Biochemist: A loop phenylalanine, ringed by binder side chains, stands out at this site. The target is the ATP-binding protein of a bacterial high-affinity branched-chain amino acid ABC transporter, and the binder is a nanobody.

The target sequence is: MLTVRKLDAFYGEIQTLHGIDLDVLEGEVVSVVGANAAGKTTLLNAISGTVERYGRVSFFDQDIGTLPPHAIARHGLVQVPEGRRLFPFMTVRENLELGAFAPHARAHRAESLEKVFDLMPRLRERSGQLAGSMSGGEQQMCAIGRALMAKPRAIMFDEPTLGLAPIMVDVVFKLVRSIKETGITILLVEQNVKHSLAMSDRGYVLENGHIVLSGPAADLLTDPRLKEAYLGG

The starting nanobody is: EVQLVESGGGLVQPGGSLTLSCAASGSISSLFELVWYRQAPGKKRELVAGISSSGRTAYMDSVKGRFTISRDNAKNSVYLQMNSLRAEDTAVYYCAAYEILYGRVYAYWGQGTLVTVSS

Predicted starting complex, target first:
């Protein structure tokens, strides 16, 4: 369970998030949607401890708001960043294995790798191939696989379908759904409002660093304010 | 935080050679991977060559046999020796460095240096 209360975040002197409140319950999928530059990536970075932030963040009853990024990651809260961020001249297998950095994850590295390959057979087929030579969709699958290698309790996705061909968007969303079905808690940041809310239990709408709307995802999909602004009417 | 500055770009005739340099503001010995990219006008940025912290090199097929990447940890520098240059090698060349800190991957980029292969 992830709980965020009165979260402020800054890049230098510029405040990007303003008093954010949100919850992600255990086993839940929650989406945060909004326009580009609304603060979606900043929210994930603030929760992960990689930007200056204030307020309260707790994860499974542990206060993580003052912990450094590596300690937060060791609690099982893992972020899949925008941009895939693979080592392009290392193999697929090598990139995946680096995800098992905590002692518990390291102890189960081989088992976790087999589970990732079962979930994403294309990565098994290409396990000896350089990560940078794969398509963008395959690179995104590798980045998600690396996150799974950390044996997370929760995963935060930063626009996992950005820049992908439509067929690969569907593949990635199906993968995220499969991860949900294993009981992993998910916070999903996306510009694709319809797809992300359709697979989510609840959502939040972020505008200019403020939560302006929230509720059950089904209710948000029919809300006139969201429909007019983001869903095409 | 690592700052990267490329140099050595310029105009060269087809079949010619050029050496690109990438100077880092700090030690490169701990960086997992150093990579050259290039971006031709109107095209997506593409991989060229990489070198690992252990000195292992890899090349895209388009440049294999013509380009050589090397690193000098004492000088905190990465080099790209480009031989048998062709018109299609014309691009802005970027140096990138990658590291991983406690499960999080960081990437650092230079500003780029222009290589023009033209008669």
């Amino acid at each position: 369970m992830l709980t965020v209360r009165k979260l402020d975040a800054f890049y230098g002197e510029i405040q990007t998030l303003h008093g954010i409140d949100l919850d992600v319950l255990e086993g839940e999928v929650v989406s945060v949607v909004g326009a580009n530059a609304a603060g979606k990536t900043t929210l994930l970075n603030a929760i992960s401890g990689t930007v200056e932030r204030y307020g309260r963040v707790s994860f499974f009853d542990q206060d993580i708001g003052t912990l450094p990024p590596h300690a937060i990651a060791r609690h099982g809260l893992v972020q899949v960043p925008e941009g895939r961020r693979l080592f392009p001249f290392m193999t697929v297998r090598e990139n995946l294995e680096l995800g098992a950095f905590a002692p518990h994850a390291r102890a189960h590295r081989a088992e976790s790798l087999e589970k990732v390959f079962d979930l994403m057979p294309r990565l098994r087929e290409r396990s000896g191939q350089l990560a940078g030579s794969m398509s963008g969709g395959e690179q995104q699958m590798c980045a998600i696989g690396r996150a799974l290698m950390a044996k997370p309790r929760a995963i935060m996705f930063d626009e996992p379908t950005l820049g992908l061909a439509p067929i690969m968007v569907d593949v990635v969303f199906k993968l995220v759904r499969s991860i949900k079905e294993t009981g992993i808690t998910i916070l999903l940041v996306e510009q694709n409002v319809k797809h992300s809310l359709a697979m989510s239990d609840r959502g939040y709408v972020l505008e200019n660093g403020h939560i302006v709307l929230s509720g059950p995802a089904a209710d948000l999909l029919t809300d006139p304010r969201l429909k007019e602004a983001y869903l095409g009417g | 935080e690592v700052q990267l500055v490329e140099s050595g770009g310029g105009l060269v005739q087809p079949g010619g050679s050029l050496t690109l340099s990438c100077a880092a503001s700090g030690s490169i010995s701990s960086l997992f991977e150093l990579v050259w990219y290039r971006q031709a006008p109107g095209k997506k940025r593409e991989l060229v060559a990489g070198i690992s912290s252990s000195g292992r090199t890899a090349y895209m097929d388009s440049v294999k046999g013509r380009f050589t990447i090397s690193r000098d940890n004492a000088k905190n520098s990465v080099y790209l020796q480009m031989n048998s240059l062709r018109a299609e090698d014309t691009a802005v060349y970027y140096c990138a460095a990658y590291e991983i800190l406690y499960g999080r991957v960081y990437a650092y980029w230079g500003q780029g240096t222009l290589v023009t292969v033209s008669s």

How do they meet?

Structural biologist: Every structure and binding effect here is computed, not measured. Numbering sequentially along each chain, that phenylalanine is target F87, surrounded by binder F32, E33, Y98, I100 and V105. Nearby, target F89 lies against binder E33, V35, L47, A58 and M60.

Biochemist: Following F32L in CDR1, how does the binder compare with the start?

Structural biologist: It is predicted to bind far better. Leucine touches target F87 and L98 just as phenylalanine does, and binder I100 now reaches target L98 too. A smaller, branched side chain may let both loops settle more closely onto this hydrophobic spot. This mutant becomes the best design so far.

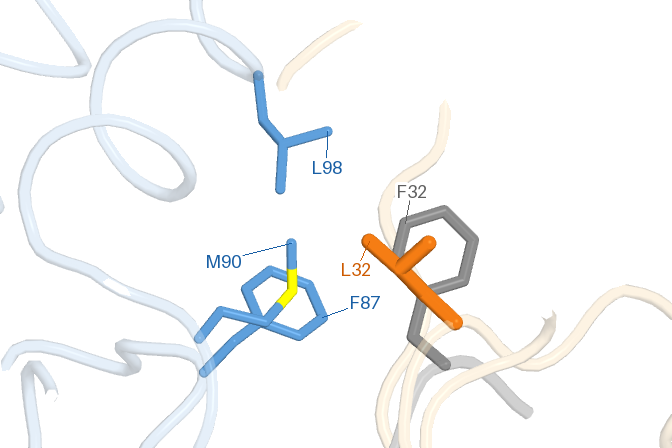
F32L beside target F87, M90 and L98, with the old side chain gray, the new one orange and target residues blue. The close-ups each come from a single predicted structure, whose polar contacts are dashed; only those that persist from model to model count as bonds in the text.

Biochemist: Added to that design, do R56I in CDR2 and G103I in CDR3 weaken or strengthen binding?

Structural biologist: They greatly weaken predicted binding. Beforehand, binder R56 forms a salt bridge with target E94, and binder G103 grazes target F101. Neither isoleucine can be placed reliably, so the cause is unclear. Neither is kept.

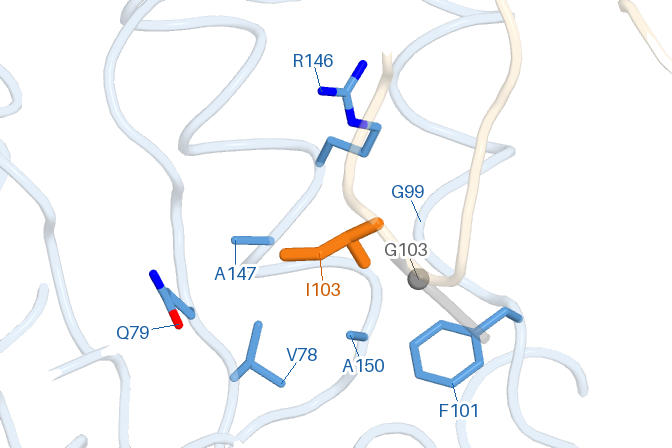
G103I with target V78, F101, R146 and A147.

Biochemist: Does pairing I100L with V105W, both in CDR3, weaken binding?

Structural biologist: Yes, in the prediction it does, and both are dropped. The leucine retains target F87 and L98 and adds R146, while the tryptophan meets target R85 and F87 as valine does. Binder M60, however, loses target F89. The reshaped CDR3 may shift the nanobody, though I can't separate the two mutations.

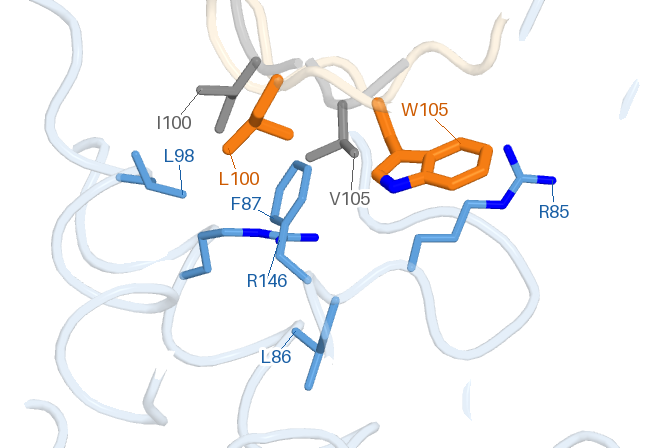
I100L and V105W with target R85, F87, L98 and R146.

Biochemist: Say we put Y98R into CDR3. Gain, loss, or no real change?

Structural biologist: A large predicted loss, so tyrosine stays. Arginine still lies against target F87 and P88 and adds a hydrogen bond to the L86 backbone, while binder E33 gains target P88. But framework residues L47 and M60 lose target G132 and F89, respectively. Making room for arginine's long, broad-tipped side chain may disturb how the framework sits.

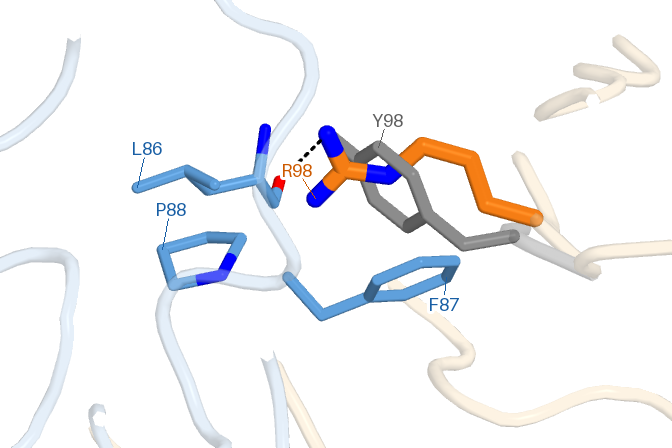
Y98R with target L86, F87 and P88.

Biochemist: What are L32M in CDR1 and E99V in CDR3 likely to do together?

Structural biologist: Diminish binding, by the prediction, so neither carries forward. Methionine keeps leucine's contacts with target F87 and L98, and binder position 99 only brushes F87 either way. Methionine's flexibility could be a cost, but the contacts show no cause.

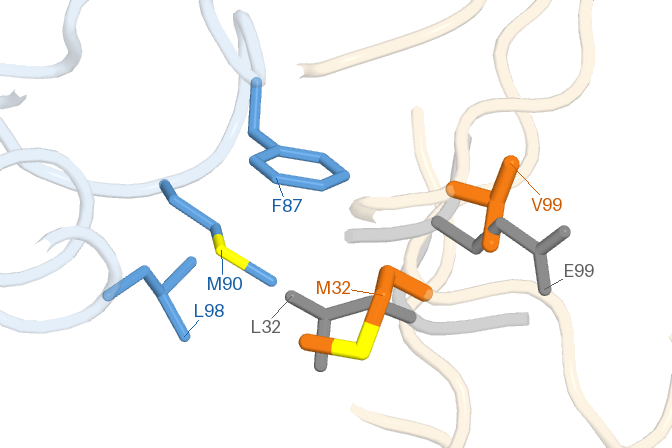
L32M and E99V with target F87, M90 and L98.

Biochemist: Does binding rise after Y98L and G103L in CDR3?

Structural biologist: No, predicted binding stays about flat, and the pair is set aside. Binder L98 preserves the contacts with target F87 and P88. Where glycine hardly reaches the target, binder L103 nestles against target V78, G99, F101, R146 and A147. Binder A58 also gains target L130, and binder I100 gains R146. Either the extra packing adds little, or the mutations offset each other.

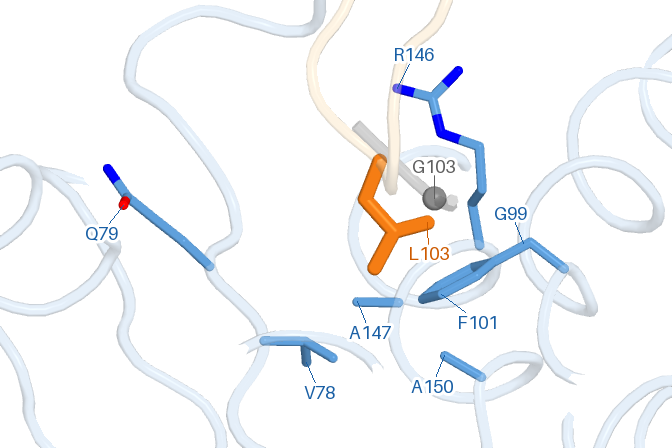
G103L with target V78, G99, F101, R146 and A147.

Biochemist: Following Y98W and R104L in CDR3, how does the mutant compare with the best design so far?

Structural biologist: It is expected to bind far worse, and both mutations are discarded. Tryptophan keeps target F87 but loses P88. Binder position 104 exchanges its contact with target T50 for one with P69, and binder R56 gains a hydrogen bond to the target F89 backbone. The larger ring may fit poorly, or leucine may not suit the polar surroundings of position 104. Either could be responsible.

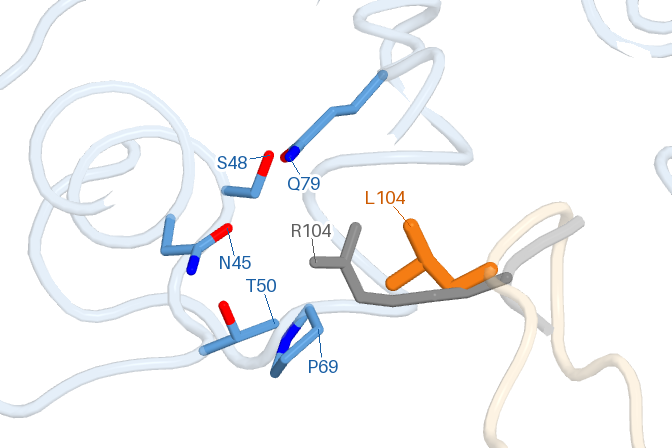
R104L with target N45, S48, T50, P69 and Q79.

Biochemist: Does R56N in CDR2 weaken or strengthen binding?

Structural biologist: Neither; predicted binding is steady, and arginine stays. Asparagine trades the salt bridge to target E94 for contact with L130. Binder S52 now touches target F89 and hydrogen-bonds to its backbone, and binder E33 gains P88. Meanwhile, binder L47 loses target P88 and G132, and binder M60 loses F89. The gains and losses seem to balance.

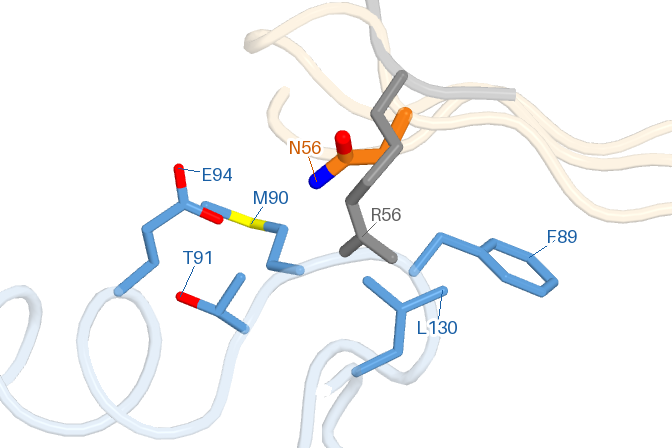
R56N, with the old binder laid onto the new pose, near target F89, E94 and L130.

Biochemist: Does S52I, also in CDR2, weaken binding?

Structural biologist: No, it is predicted to strengthen it. Serine has no consistent contact in the best design so far, whereas isoleucine rests against target M90. Binder E33 also picks up target P88. A hydrophobic side chain probably helps by covering the methionine, extending the nonpolar interface along that target loop. S52I carries forward.

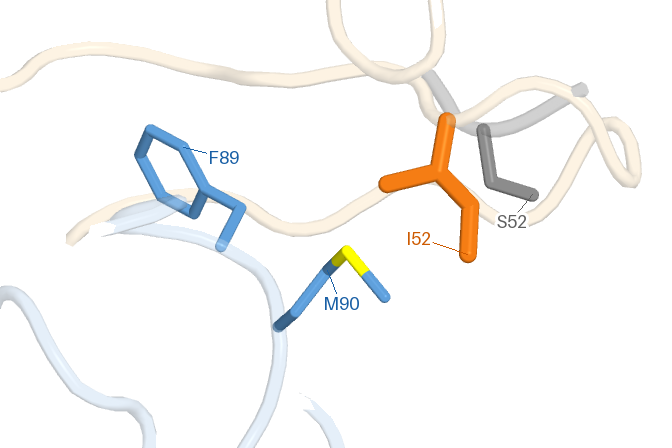
S52I with target F89 and M90.

Biochemist: Say we add L31F in CDR1 and Y98K in CDR3. Gain, loss, or no real change?

Structural biologist: A predicted gain, making this the best design so far. Binder position 31 has no lasting target contact as either residue, and binder L32 loses a contact with target M90. Lysine keeps tyrosine's contacts with target F87 and P88 and hydrogen-bonds to the L86 backbone. Arginine makes that bond too, but here the framework contacts survive, perhaps because lysine is slimmer. Still, L31F arrives with it and S52I is now present, so lysine alone can't take the credit.

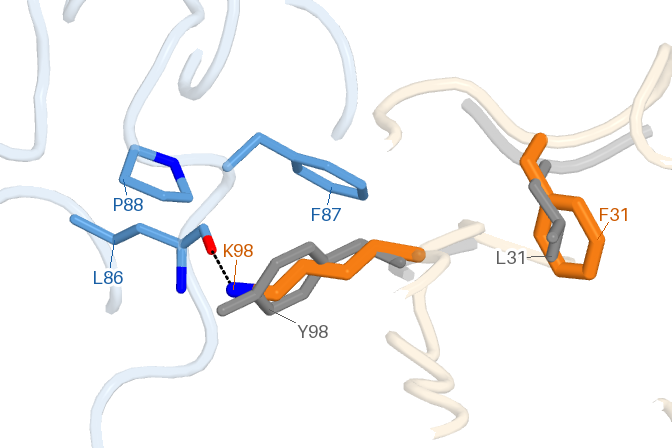
Y98K and L31F with target L86, F87 and P88.

Biochemist: What's E33Y in CDR1 likely to do?

Structural biologist: Sharply diminish modelled binding, so glutamate stays. Tyrosine keeps the contacts with target F87, P88 and F89, including the hydrogen bond to the F89 backbone, and adds M90. Yet binder V35 and M60 both lose target F89, and binder L47 loses G132. A bulky ring at the centre of the interface may push its neighbours off the target.

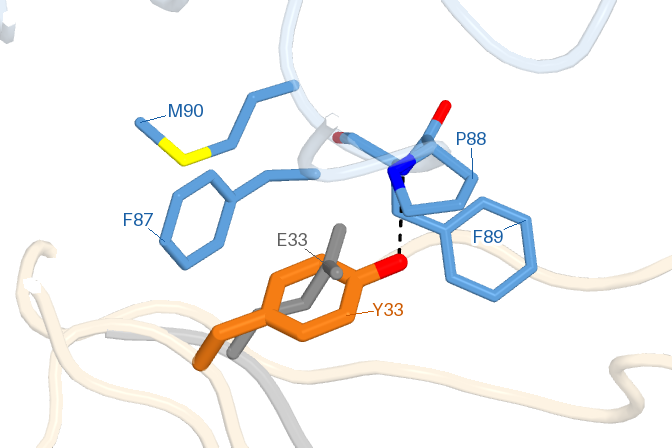
E33Y with target F87, P88, F89 and M90.

Biochemist: Does binding rise after I100R in CDR3?

Structural biologist: No, it is predicted to fall, and the mutation is dropped. Isoleucine sits against target F87 and L98, while arginine only skims F87. Binder E33 gains a hydrogen bond to the target M90 backbone, but that apparently doesn't make up for the lost hydrophobic packing.

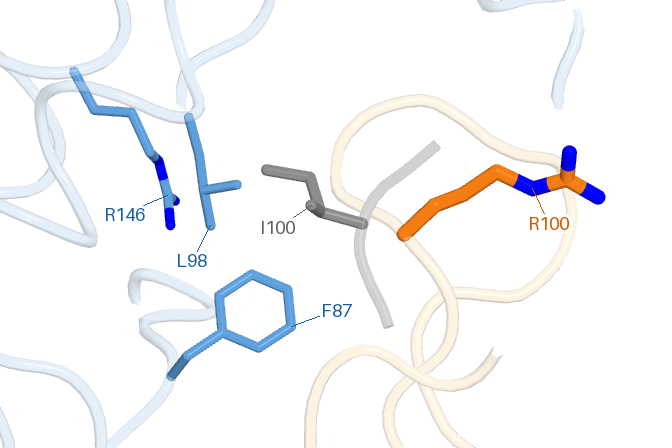
I100R with target F87, L98 and R146.

Biochemist: Following Y102N in CDR3, how does the mutant compare with the best design so far?

Structural biologist: It is computed to bind comparably, and tyrosine is retained. Both side chains touch target H70 and F101, which suggests that this contact doesn't depend on an aromatic ring.

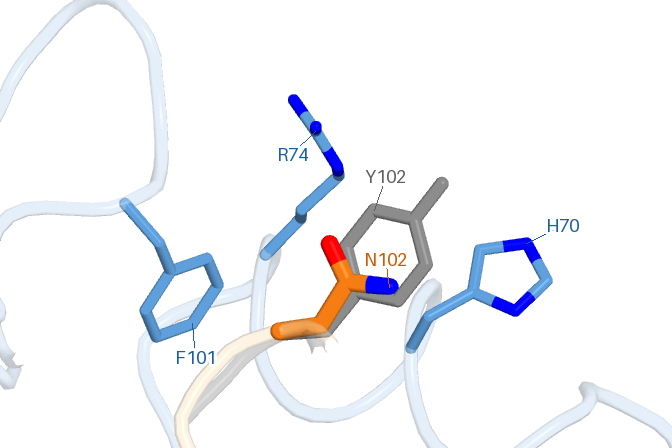
Y102N with target H70, R74 and F101.

Biochemist: Does E99V on its own weaken or strengthen binding?

Structural biologist: Neither, by the prediction, so it isn't kept. Glutamate and valine both just graze target F87, and the charge seems to matter little. That hints that L32M causes the loss when the two are paired, although the surrounding design differs.

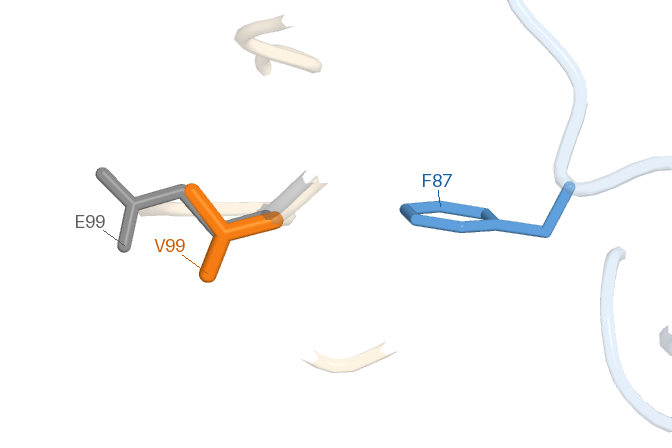
E99V with target F87.

Biochemist: Does R56Y in CDR2 weaken binding?

Structural biologist: Yes, it is expected to, and arginine stays. The salt bridge with target E94 disappears, tyrosine finds no stable partner, and binder I52 loses target M90. Asparagine gives up the same bridge without a net cost, so the difference may be that nothing compensates here.

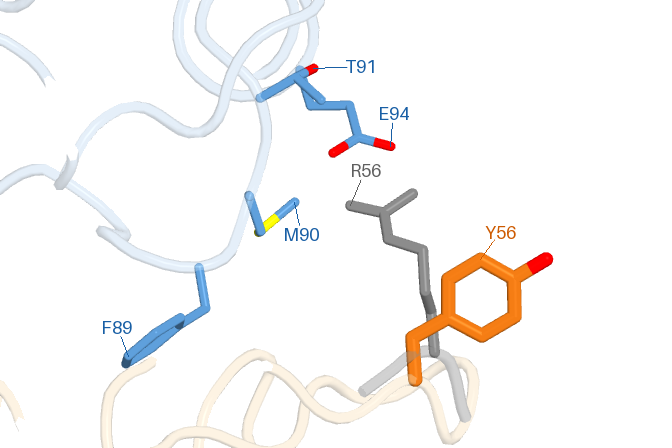
R56Y with target F89, M90, T91 and E94.

Biochemist: Say we put R104Q into CDR3. Gain, loss, or no real change?

Structural biologist: No real change in predicted binding, and the mutation is left out. Arginine touches target T50 and hydrogen-bonds to Q79. Glutamine loses T50 but bonds to the Q79 backbone, while binder E33 gains a bond to the target M90 backbone. A neutral polar side chain seems to serve about as well as a charged one.

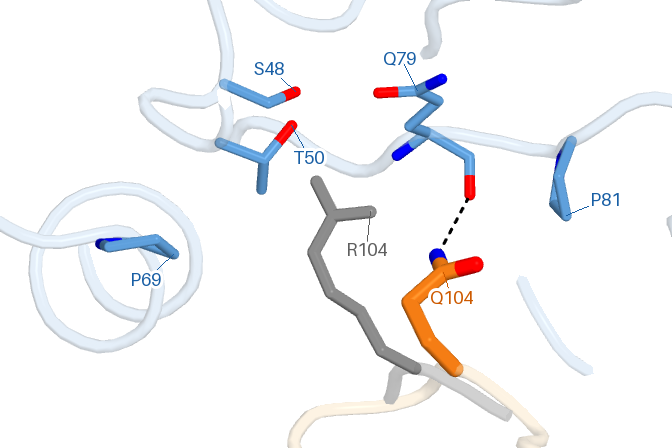
R104Q with target S48, T50, P69 and Q79.

Biochemist: Which design is best overall?

Structural biologist: The one carrying L31F, F32L, S52I and Y98K. It is predicted to bind far better than the start, with a confidently modelled interface.

Its sequence is: EVQLVESGGGLVQPGGSLTLSCAASGSISSFLELVWYRQAPGKKRELVAGIISSGRTAYMDSVKGRFTISRDNAKNSVYLQMNSLRAEDTAVYYCAAKEILYGRVYAYWGQGTLVTVSS

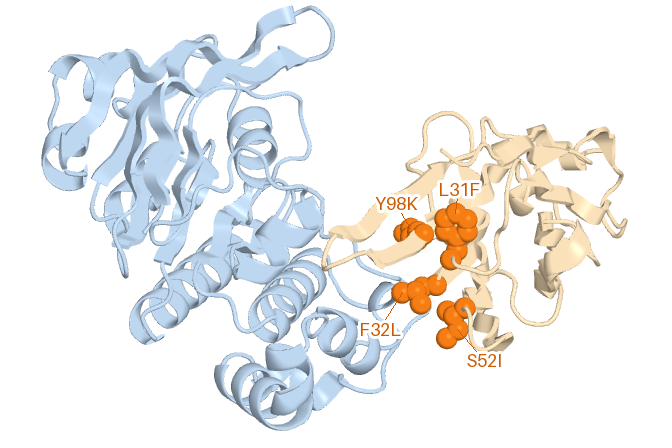
The whole final complex, with the target pale blue, the binder pale orange and the side chains that differ from the start as orange spheres.

Biochemist: So what does this target want from a binder?

Structural biologist: The predictions favor close, mostly hydrophobic packing around the target loop from F87 to M90. Leucine at binder position 32 and isoleucine at 100 cover target F87 and L98, with binder V105 alongside, and isoleucine at 52 reaches target M90. Binder E33 and K98 lie along the loop and hydrogen-bond to the target backbone, though lysine is supported only together with L31F. Binder V35, L47, A58 and M60 enclose target F89.

The edges look more tolerant: arginine or asparagine at binder position 56, glutamate or valine at 99, tyrosine or asparagine at 102, and arginine or glutamine at 104. The predictions disfavor aromatic rings in place of binder L32, E33 or R56, and arginine at 98 or 100. An added contact is no guarantee of better predicted binding, especially when it loosens the packing around target F89.